# Mutating a minibinder against HypA

The target was the bacterial hydrogenase maturation factor HypA.

Target sequence: MAHEMSVAEAIAVTVLKSARGERAQKVETISLEIGELTFLNPEQVTFWLRELFKNSEASDAEISCKTVPAKVRCKVCDYEGPLEVKDDPLLHTTLPVFACPRCGRGGLEIVEGKDYVIRSIEILKDS

Starting binder: RRVLIIFDLGDYLLLLERDDDGRVKLTIRDADGRPVWEAWVEADADEEELEAALLKKAKELAQ

Modelled complex:
């Protein structure tokens, strides 16, 4: 909960600053992308955003969230693909696999899914 | 009138602004808010194509 609230606060500041910099009367839509590896709950982020936008230019904005799956790339070969996981029987849990499935080297880097972003907003201005 | 603001994280702010007579103004601003590129386009272009072209231009300017 506190993590989602802090993220929502940062998003709200950015949205309102950008809208006010453009002299918006109203924010119509807000499009967000939330990476799988942020472990954010999109419903909780949206809940806090609606609370933070009360009595603002964005109070009636439509908020959409797209979840971005984790994606990795091997630094050694051209492999790109999803982040694989495996069960750990000792911990009864699932762990990420960072060895490349094509070449076997440890060197996968995360290229998608580690961040949240504001993709776009749509505003209404006077002519 | 409606303005679509696309966030190109860290480098540019991208704006697609449709006026009342159907022309579209495309703007790229830097982190300080200064316009670094502008163009006018007639209204017959698909908005998704304009968004893609704007993103492509922003990547070219960032190189």
């Amino acid at each position: 909960m506190a993590h989602e609230m802090s993220v929502a606060e940062a998003i709200a500041v950015t949205v309102l600053k950008s809208a006010r910099g453009e002299r918006a009367q109203k924010v119509e839509t807000i499009s967000l992308e939330i990476g799988e590896l942020t472990f954010l709950n999109p419903e909780q982020v949206t809940f806090w955003l609606r609370e933070l936008f009360k009595n603002s230019e964005a109070s009636d904005a439509e908020i959409s969230c797209k979840t971005v799956p984790a994606k990795v790339r091997c630094k050694v070969c051209d492999y790109e693909g999803p982040l694989e996981v495996k069960d750990d029987p000792l911990l009864h849990t699932t762990l990420p696999v960072f060895a490349c499935p094509r070449c076997g080297r440890g060197g996968l880097e995360i290229v998608e899914g580690k961040d949240y972003v504001i993709r776009s907003i749509e505003i209404l201005k006077d002519s | 009138r409606r303005v679509l603001i696309i966030f190109d994280l860290g480098d540019y702010l991208l704006l697609l602004e449709r006026d009342d007579d159907g022309r579209v103004k495309l703007t790229i601003r830097d982190a300080d808010g200064r316009p670094v590129w502008e163009a006018w386009v007639e209204a017959d272009a698909d908005e998704e194509e304009l968004e893609a072209a704007l993103l492509k231009k922003a990547k070219e300017l960032a190189q």

All structures and all verdicts on binding here came from computational prediction, not measurement.

## 1. R1S, R29K and E47R

Predicted affinity rose sharply with R1S, R29K and E47R. On the binder's first strand, S1 kept the backbone hydrogen bond to target K125, and on its third, K29 kept the salt bridge to target E22. In the binder's helix, E47 had lacked a lasting partner, whereas R47 paired with the oppositely charged target E122. That pair may have helped, although no mutation was tested alone. This candidate became the parent.

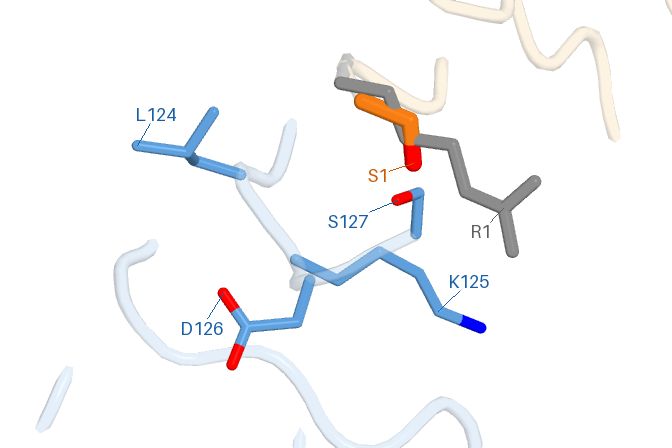
R1S near target K125 and S127, with the old side chain gray, the new one orange and target residues blue. Here and below, any dashes link polar atoms that lie close in one sampled model; the discussion ignores those that don't recur across predictions.

## 2. Y12R and L16I

Y12R and L16I were predicted to improve binding and were kept. Neither second-strand position held a steady target contact before or after. Binder I5 newly rested against target I123, suggesting an indirect effect.

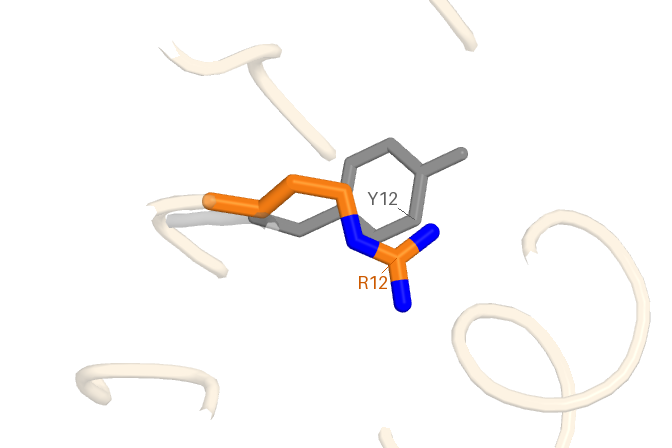
Y12R, with no target residue close enough to draw.

## 3. V3L, L4Y and I6E

The candidate with V3L, L4Y and I6E, all on the first strand, ranked far worse and was dropped. L3 additionally reached target E22 and Y4 target S120, while position 6 still only grazed the surface. Binder E17 gained a salt bridge to target K125, but I5 lost its packing against target E22 and I123. The larger side chains may have unseated it.

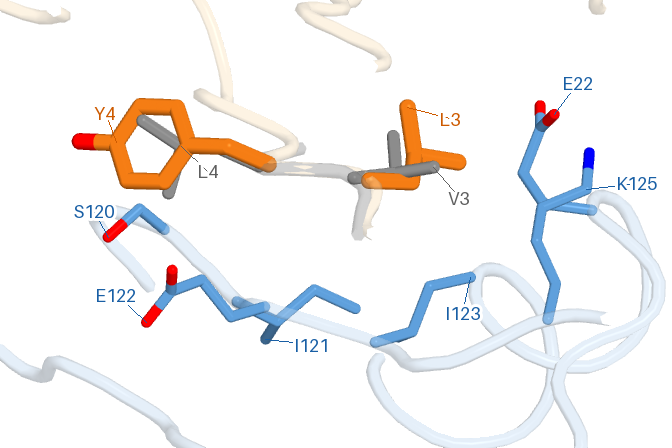
V3L and L4Y beside target E22, S120, E122, I123 and K125.

## 4. L15Y, K29R and R47N

With L15Y, K29R and R47N, predicted affinity fell, so the parent stayed. Second-strand Y15 added a hydrogen bond to target E22 and R29 preserved the salt bridge there, but neutral N47 lost the one to target E122. Binder I5 also parted from target E22 and I123, and F7 from target S18. These losses plausibly outweighed the new bond.

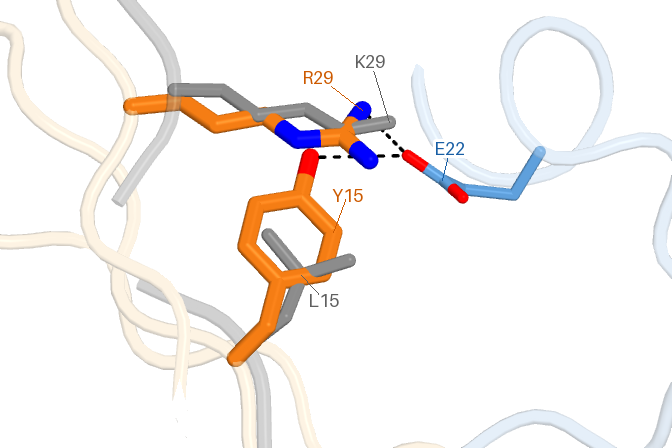
L15Y and K29R beside target E22.

## 5. L4V and K59A

L4V and K59A left predicted affinity about level and were not adopted. The smaller V4 still lay against target E122, and helix position 59 remained out of contact. Binder R2 gained packing on target L124, while R47 traded its salt bridge for a hydrogen bond to target S120, so that bridge appeared replaceable.

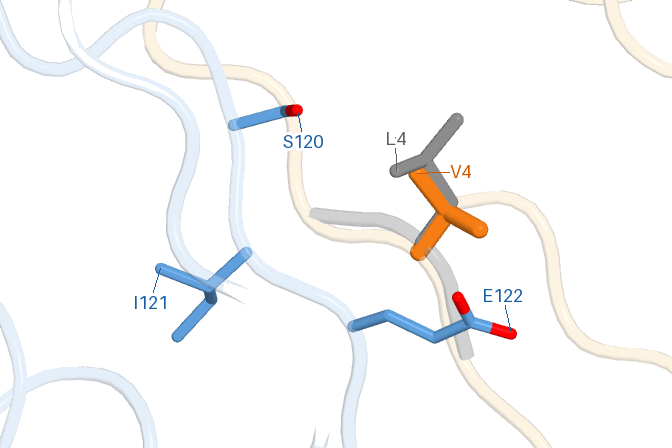
L4V beside target S120, I121 and E122.

## 6. S1W and I5Y

S1W and I5Y were predicted to impair binding severely and were discarded. W1 added packing against target K125. Y5 kept the backbone bond to target I121 but touched target S18 instead of I123, and binder R47 lost its salt bridge. An aromatic ring may have fitted poorly between the target's helix and strand, though W1 could share the blame.

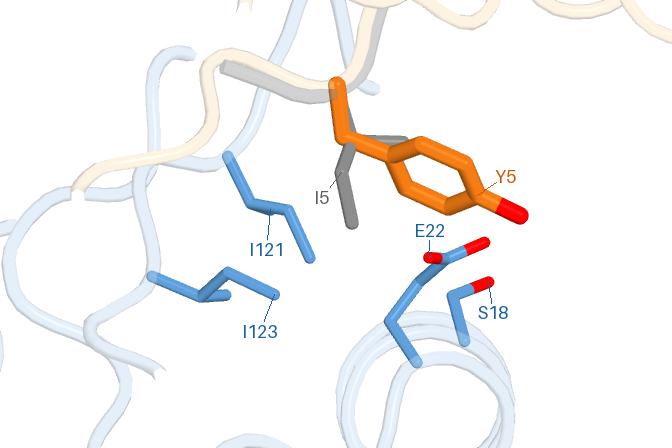
I5Y among target S18, E22, I121 and I123.

## 7. V3I, I5K and D20E

Predicted affinity fell steeply with V3I, I5K and D20E, and none was kept. Binder positions 3 and 5 lost their backbone bonds and packing with target I123 and I121, although loop residue E20 hydrogen-bonded to target S127. Placing charged lysine in a largely nonpolar site probably disrupted the strand pairing.

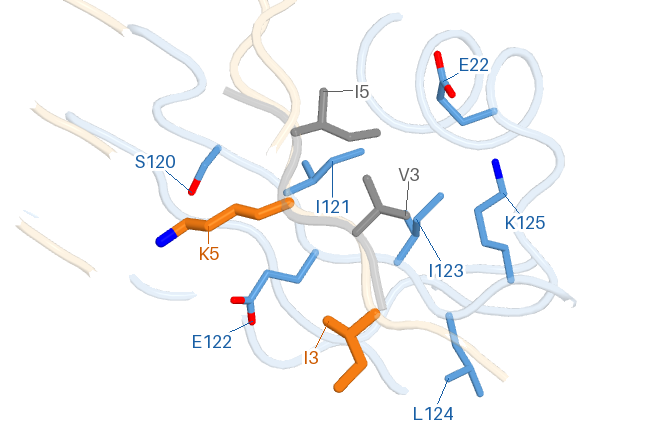
I5K and V3I near target E22 and S120 through K125.

## 8. L4V, D11G and L55R

Combining L4V, D11G and L55R gave a candidate that ranked better and became the parent. V4 lay against target E122 as leucine had, second-strand position 11 stayed off the interface, and helical R55 came near the similarly charged target R119. These contacts did not explain the gain, though L4V's neutral showing in candidate 5 pointed toward the other mutations.

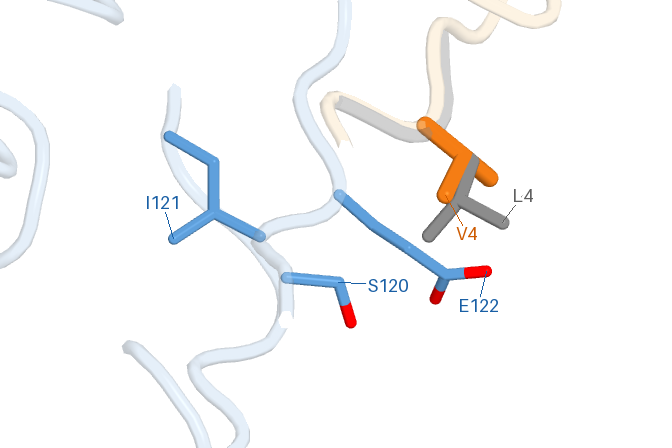
L4V alongside target S120, I121 and E122.

## 9. I5G and R47F

I5G with R47F ranked far worse, leaving the parent in place. Glycine retained the backbone bond to target I121 but had no side chain to cover target E22, I121 and I123. F47 lost the parent's hydrogen bond to target S120. Backbone pairing at position 5 was apparently insufficient by itself.

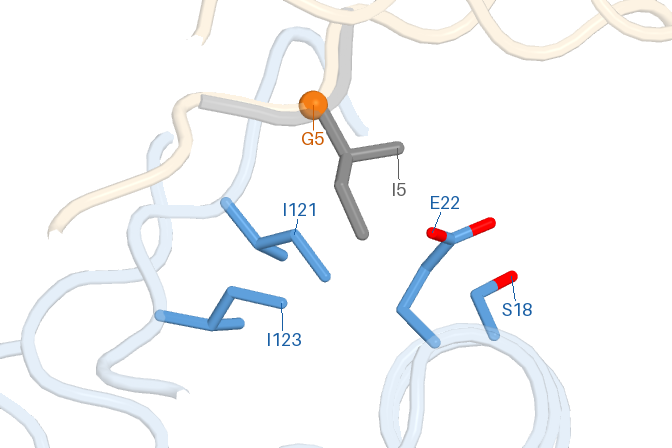
I5G facing target S18, E22, I121 and I123.

## 10. F7H and R47P

F7H and R47P were predicted to impair binding and were set aside. First-strand F7 had nestled among target T14, S18, I118, S120 and I121. The more polar H7 packed only against T14, gaining a hydrogen bond to S18 but losing the backbone bond to target R119. P47 lost contact with target S120, and binder I5 its packing on target I121. Poorer filling of the phenylalanine's site was a likely cause.

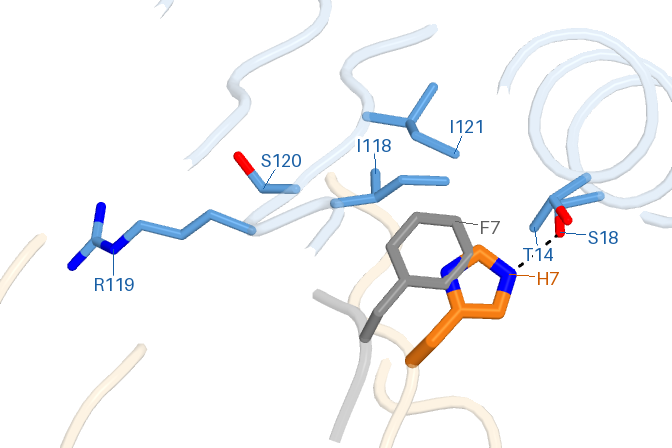
F7H among target T14, S18 and I118 through I121.

## 11. L50H and E51A

Predicted affinity hardly moved with L50H and E51A, so the parent remained. Neither helix position engaged the target before or after.

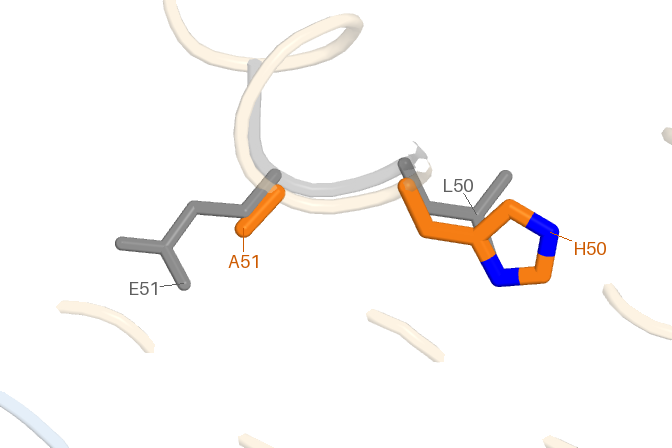
E51A and L50H, with no target residue near enough to show.

## 12. L14V, A31P and P35V

L14V, A31P and P35V brought a large fall in predicted affinity and were rejected. These second-strand and loop positions had no steady target contacts, and the only interface loss was binder I5's packing on target I123. The binder's fold may have suffered, but the contacts left the cause unclear.

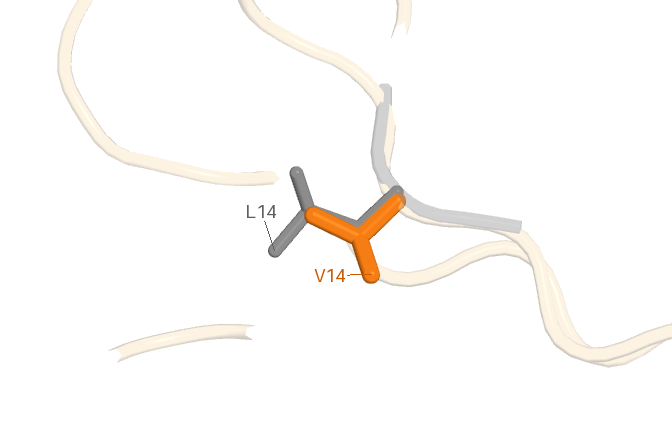
L14V, with no target residue within drawing range.

## 13. L9P, L13Q and A43P

The candidate carrying L9P, L13Q and A43P ranked alongside the parent without replacing it. Both loop prolines stayed clear of the target, while second-strand Q13 turned a glancing contact with target S18 into a hydrogen bond. Binder I5 again lost target I123, so that loss alone seemed unlikely to explain candidate 12.

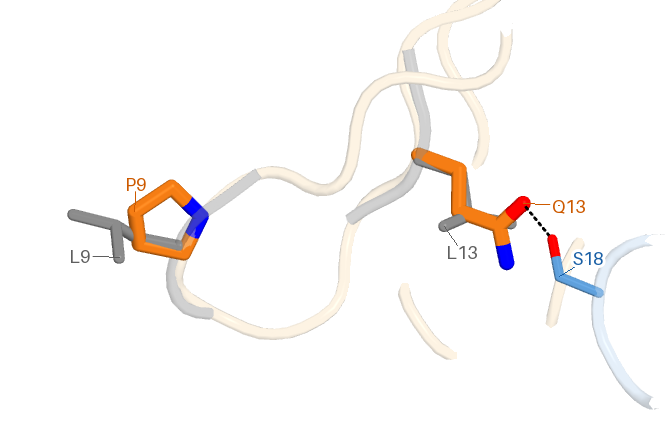
L13Q and L9P, shown with target S18.

## 14. D20N and R47H

D20N and R47H made little difference to predicted binding and were not retained. The hydrogen bonds from binder D20 to target S127 and from R47 to target S120 both vanished. Their apparent dispensability implicated positions 5 and 7 in candidates 9 and 10.

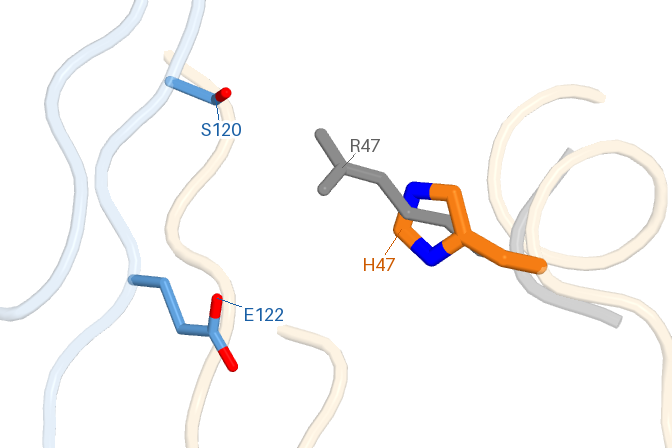
R47H near target S120 and E122.

## 15. R2I, F7I and E17V

R2I, F7I and E17V ranked far worse together and were dropped. I2 exchanged a salt bridge with target E28 for packing on target E122, and second-strand V17 lost a faint contact with target K125. I7 merely brushed the site phenylalanine had filled and lost the backbone bond to target R119. Losing the ring, the salt bridge or both could have been responsible.

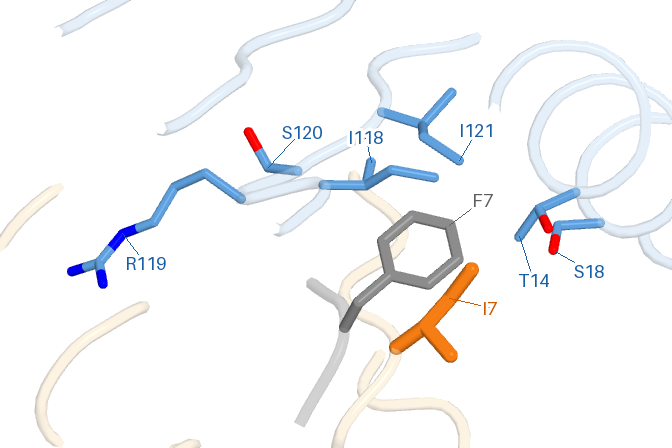
F7I among target T14, S18 and I118 through I121.

## 16. R47E, E48A and E51A

Predicted affinity held steady under the helix mutations R47E, E48A and E51A, and the parent stood. E47 lost the bond to target S120, and the alanines replaced residues without lasting contacts. Even charge reversal at position 47 was tolerated here.

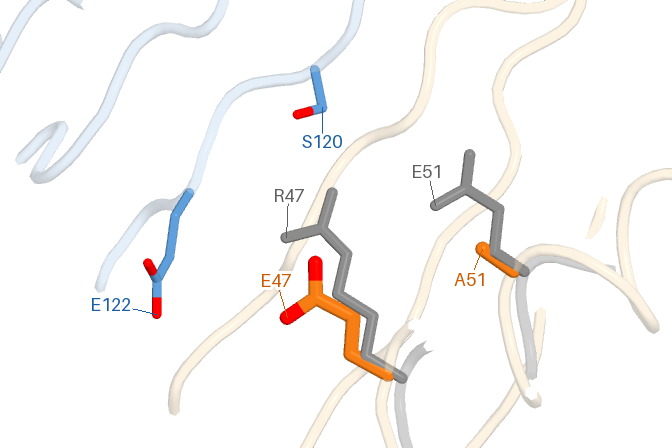
R47E and E51A, shown with target S120 and E122.

## 17. I5M, F7N and R47Y

I5M, F7N and R47Y were predicted to impair binding greatly and were discarded. M5 preserved isoleucine's contacts and added target S18, while Y47 only skimmed target S120. N7 hydrogen-bonded to the backbone of target I118 and R119 but supplied none of phenylalanine's packing, the likeliest source of the decline.

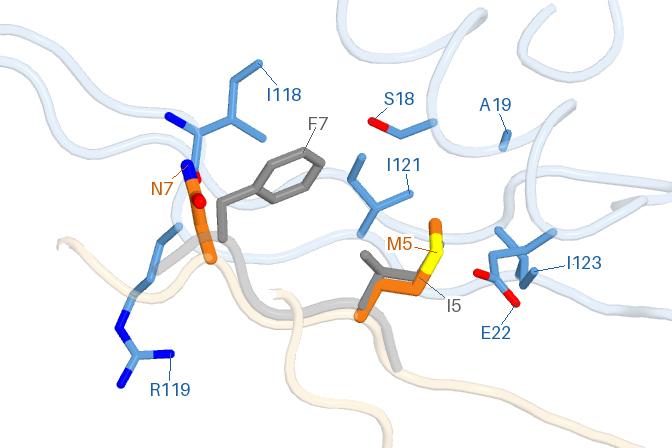
I5M and F7N near target S18, E22, I118, R119, I121 and I123.

## 18. F7Y, L13Q and R47E

With F7Y, L13Q and R47E, the ranking was essentially unchanged, and the parent was kept. Y7 retained most of the ring's packing and the backbone bond to target R119, and both Y7 and Q13 hydrogen-bonded to target S18. E47 lost target S120, and binder I5 shifted from target E22 and I123 to S18. A six-membered aromatic ring seemed to preserve what histidine, isoleucine and asparagine could not.

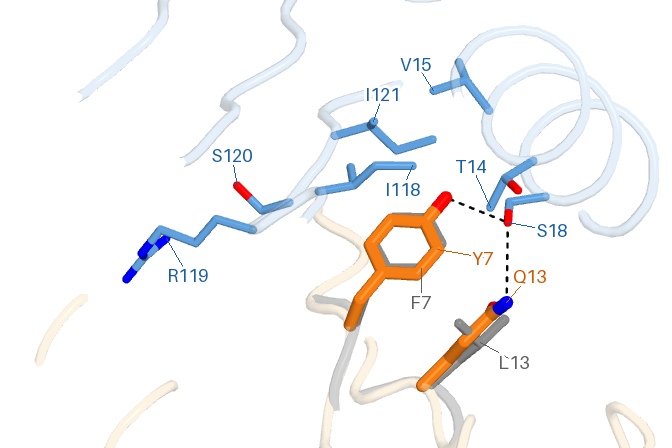
F7Y and L13Q near target T14, S18 and I118 through I121.

## 19. S1D and E17D

S1D and E17D produced no clear change in predicted affinity and were not adopted. D1 kept the backbone bond to target K125 and added packing and a hydrogen bond with target S127, while the shorter D17 no longer grazed K125. Extra contacts at the chain ends apparently counted for little.

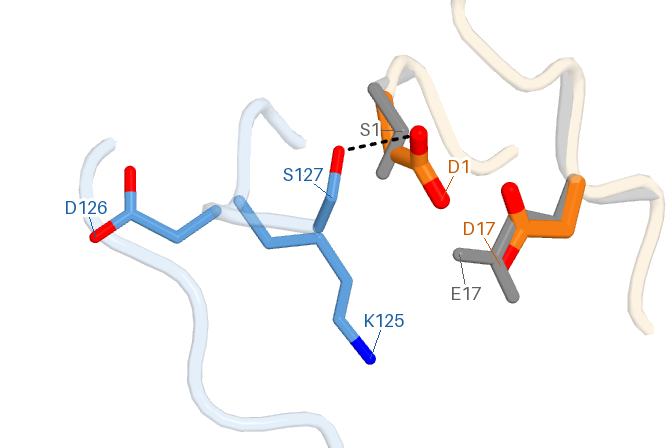
S1D and E17D, shown with target K125, D126 and S127.

## What the predictions favored

Candidate 8 was the best overall and ranked far better than the start, carrying R1S, L4V, D11G, Y12R, L16I, R29K, E47R and L55R.

Final binder: SRVVIIFDLGGRLLLIERDDDGRVKLTIKDADGRPVWEAWVEADADREELEAALRKKAKELAQ

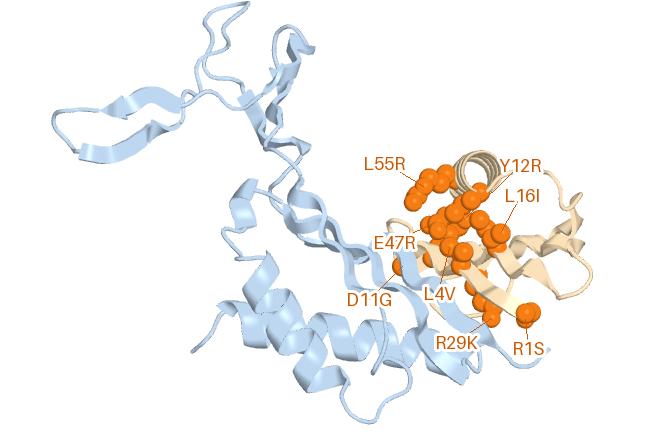
The final complex, with the target pale blue, the binder pale orange and side chains that differ from the start as orange spheres.

The confidently predicted interface rested on the binder's first strand, whose positions 1, 3, 5 and 7 paired through the backbone with target K125, I123, I121 and R119. Around it, binder R2 and K29 formed salt bridges with target E28 and E22, and L15 lay against E22.

Because mutations came in groups, individual preferences remained inferences. The predictions favored compact valine at position 3, isoleucine at 5, and phenylalanine or tyrosine at 7 to span the target's helix and strand. They accepted valine or leucine at 4 and several side chains at 47. They disfavored candidates with extra bulk at 3, with glycine, lysine or tyrosine at 5, or with a smaller side chain at 7, even when new hydrogen bonds replaced the lost packing.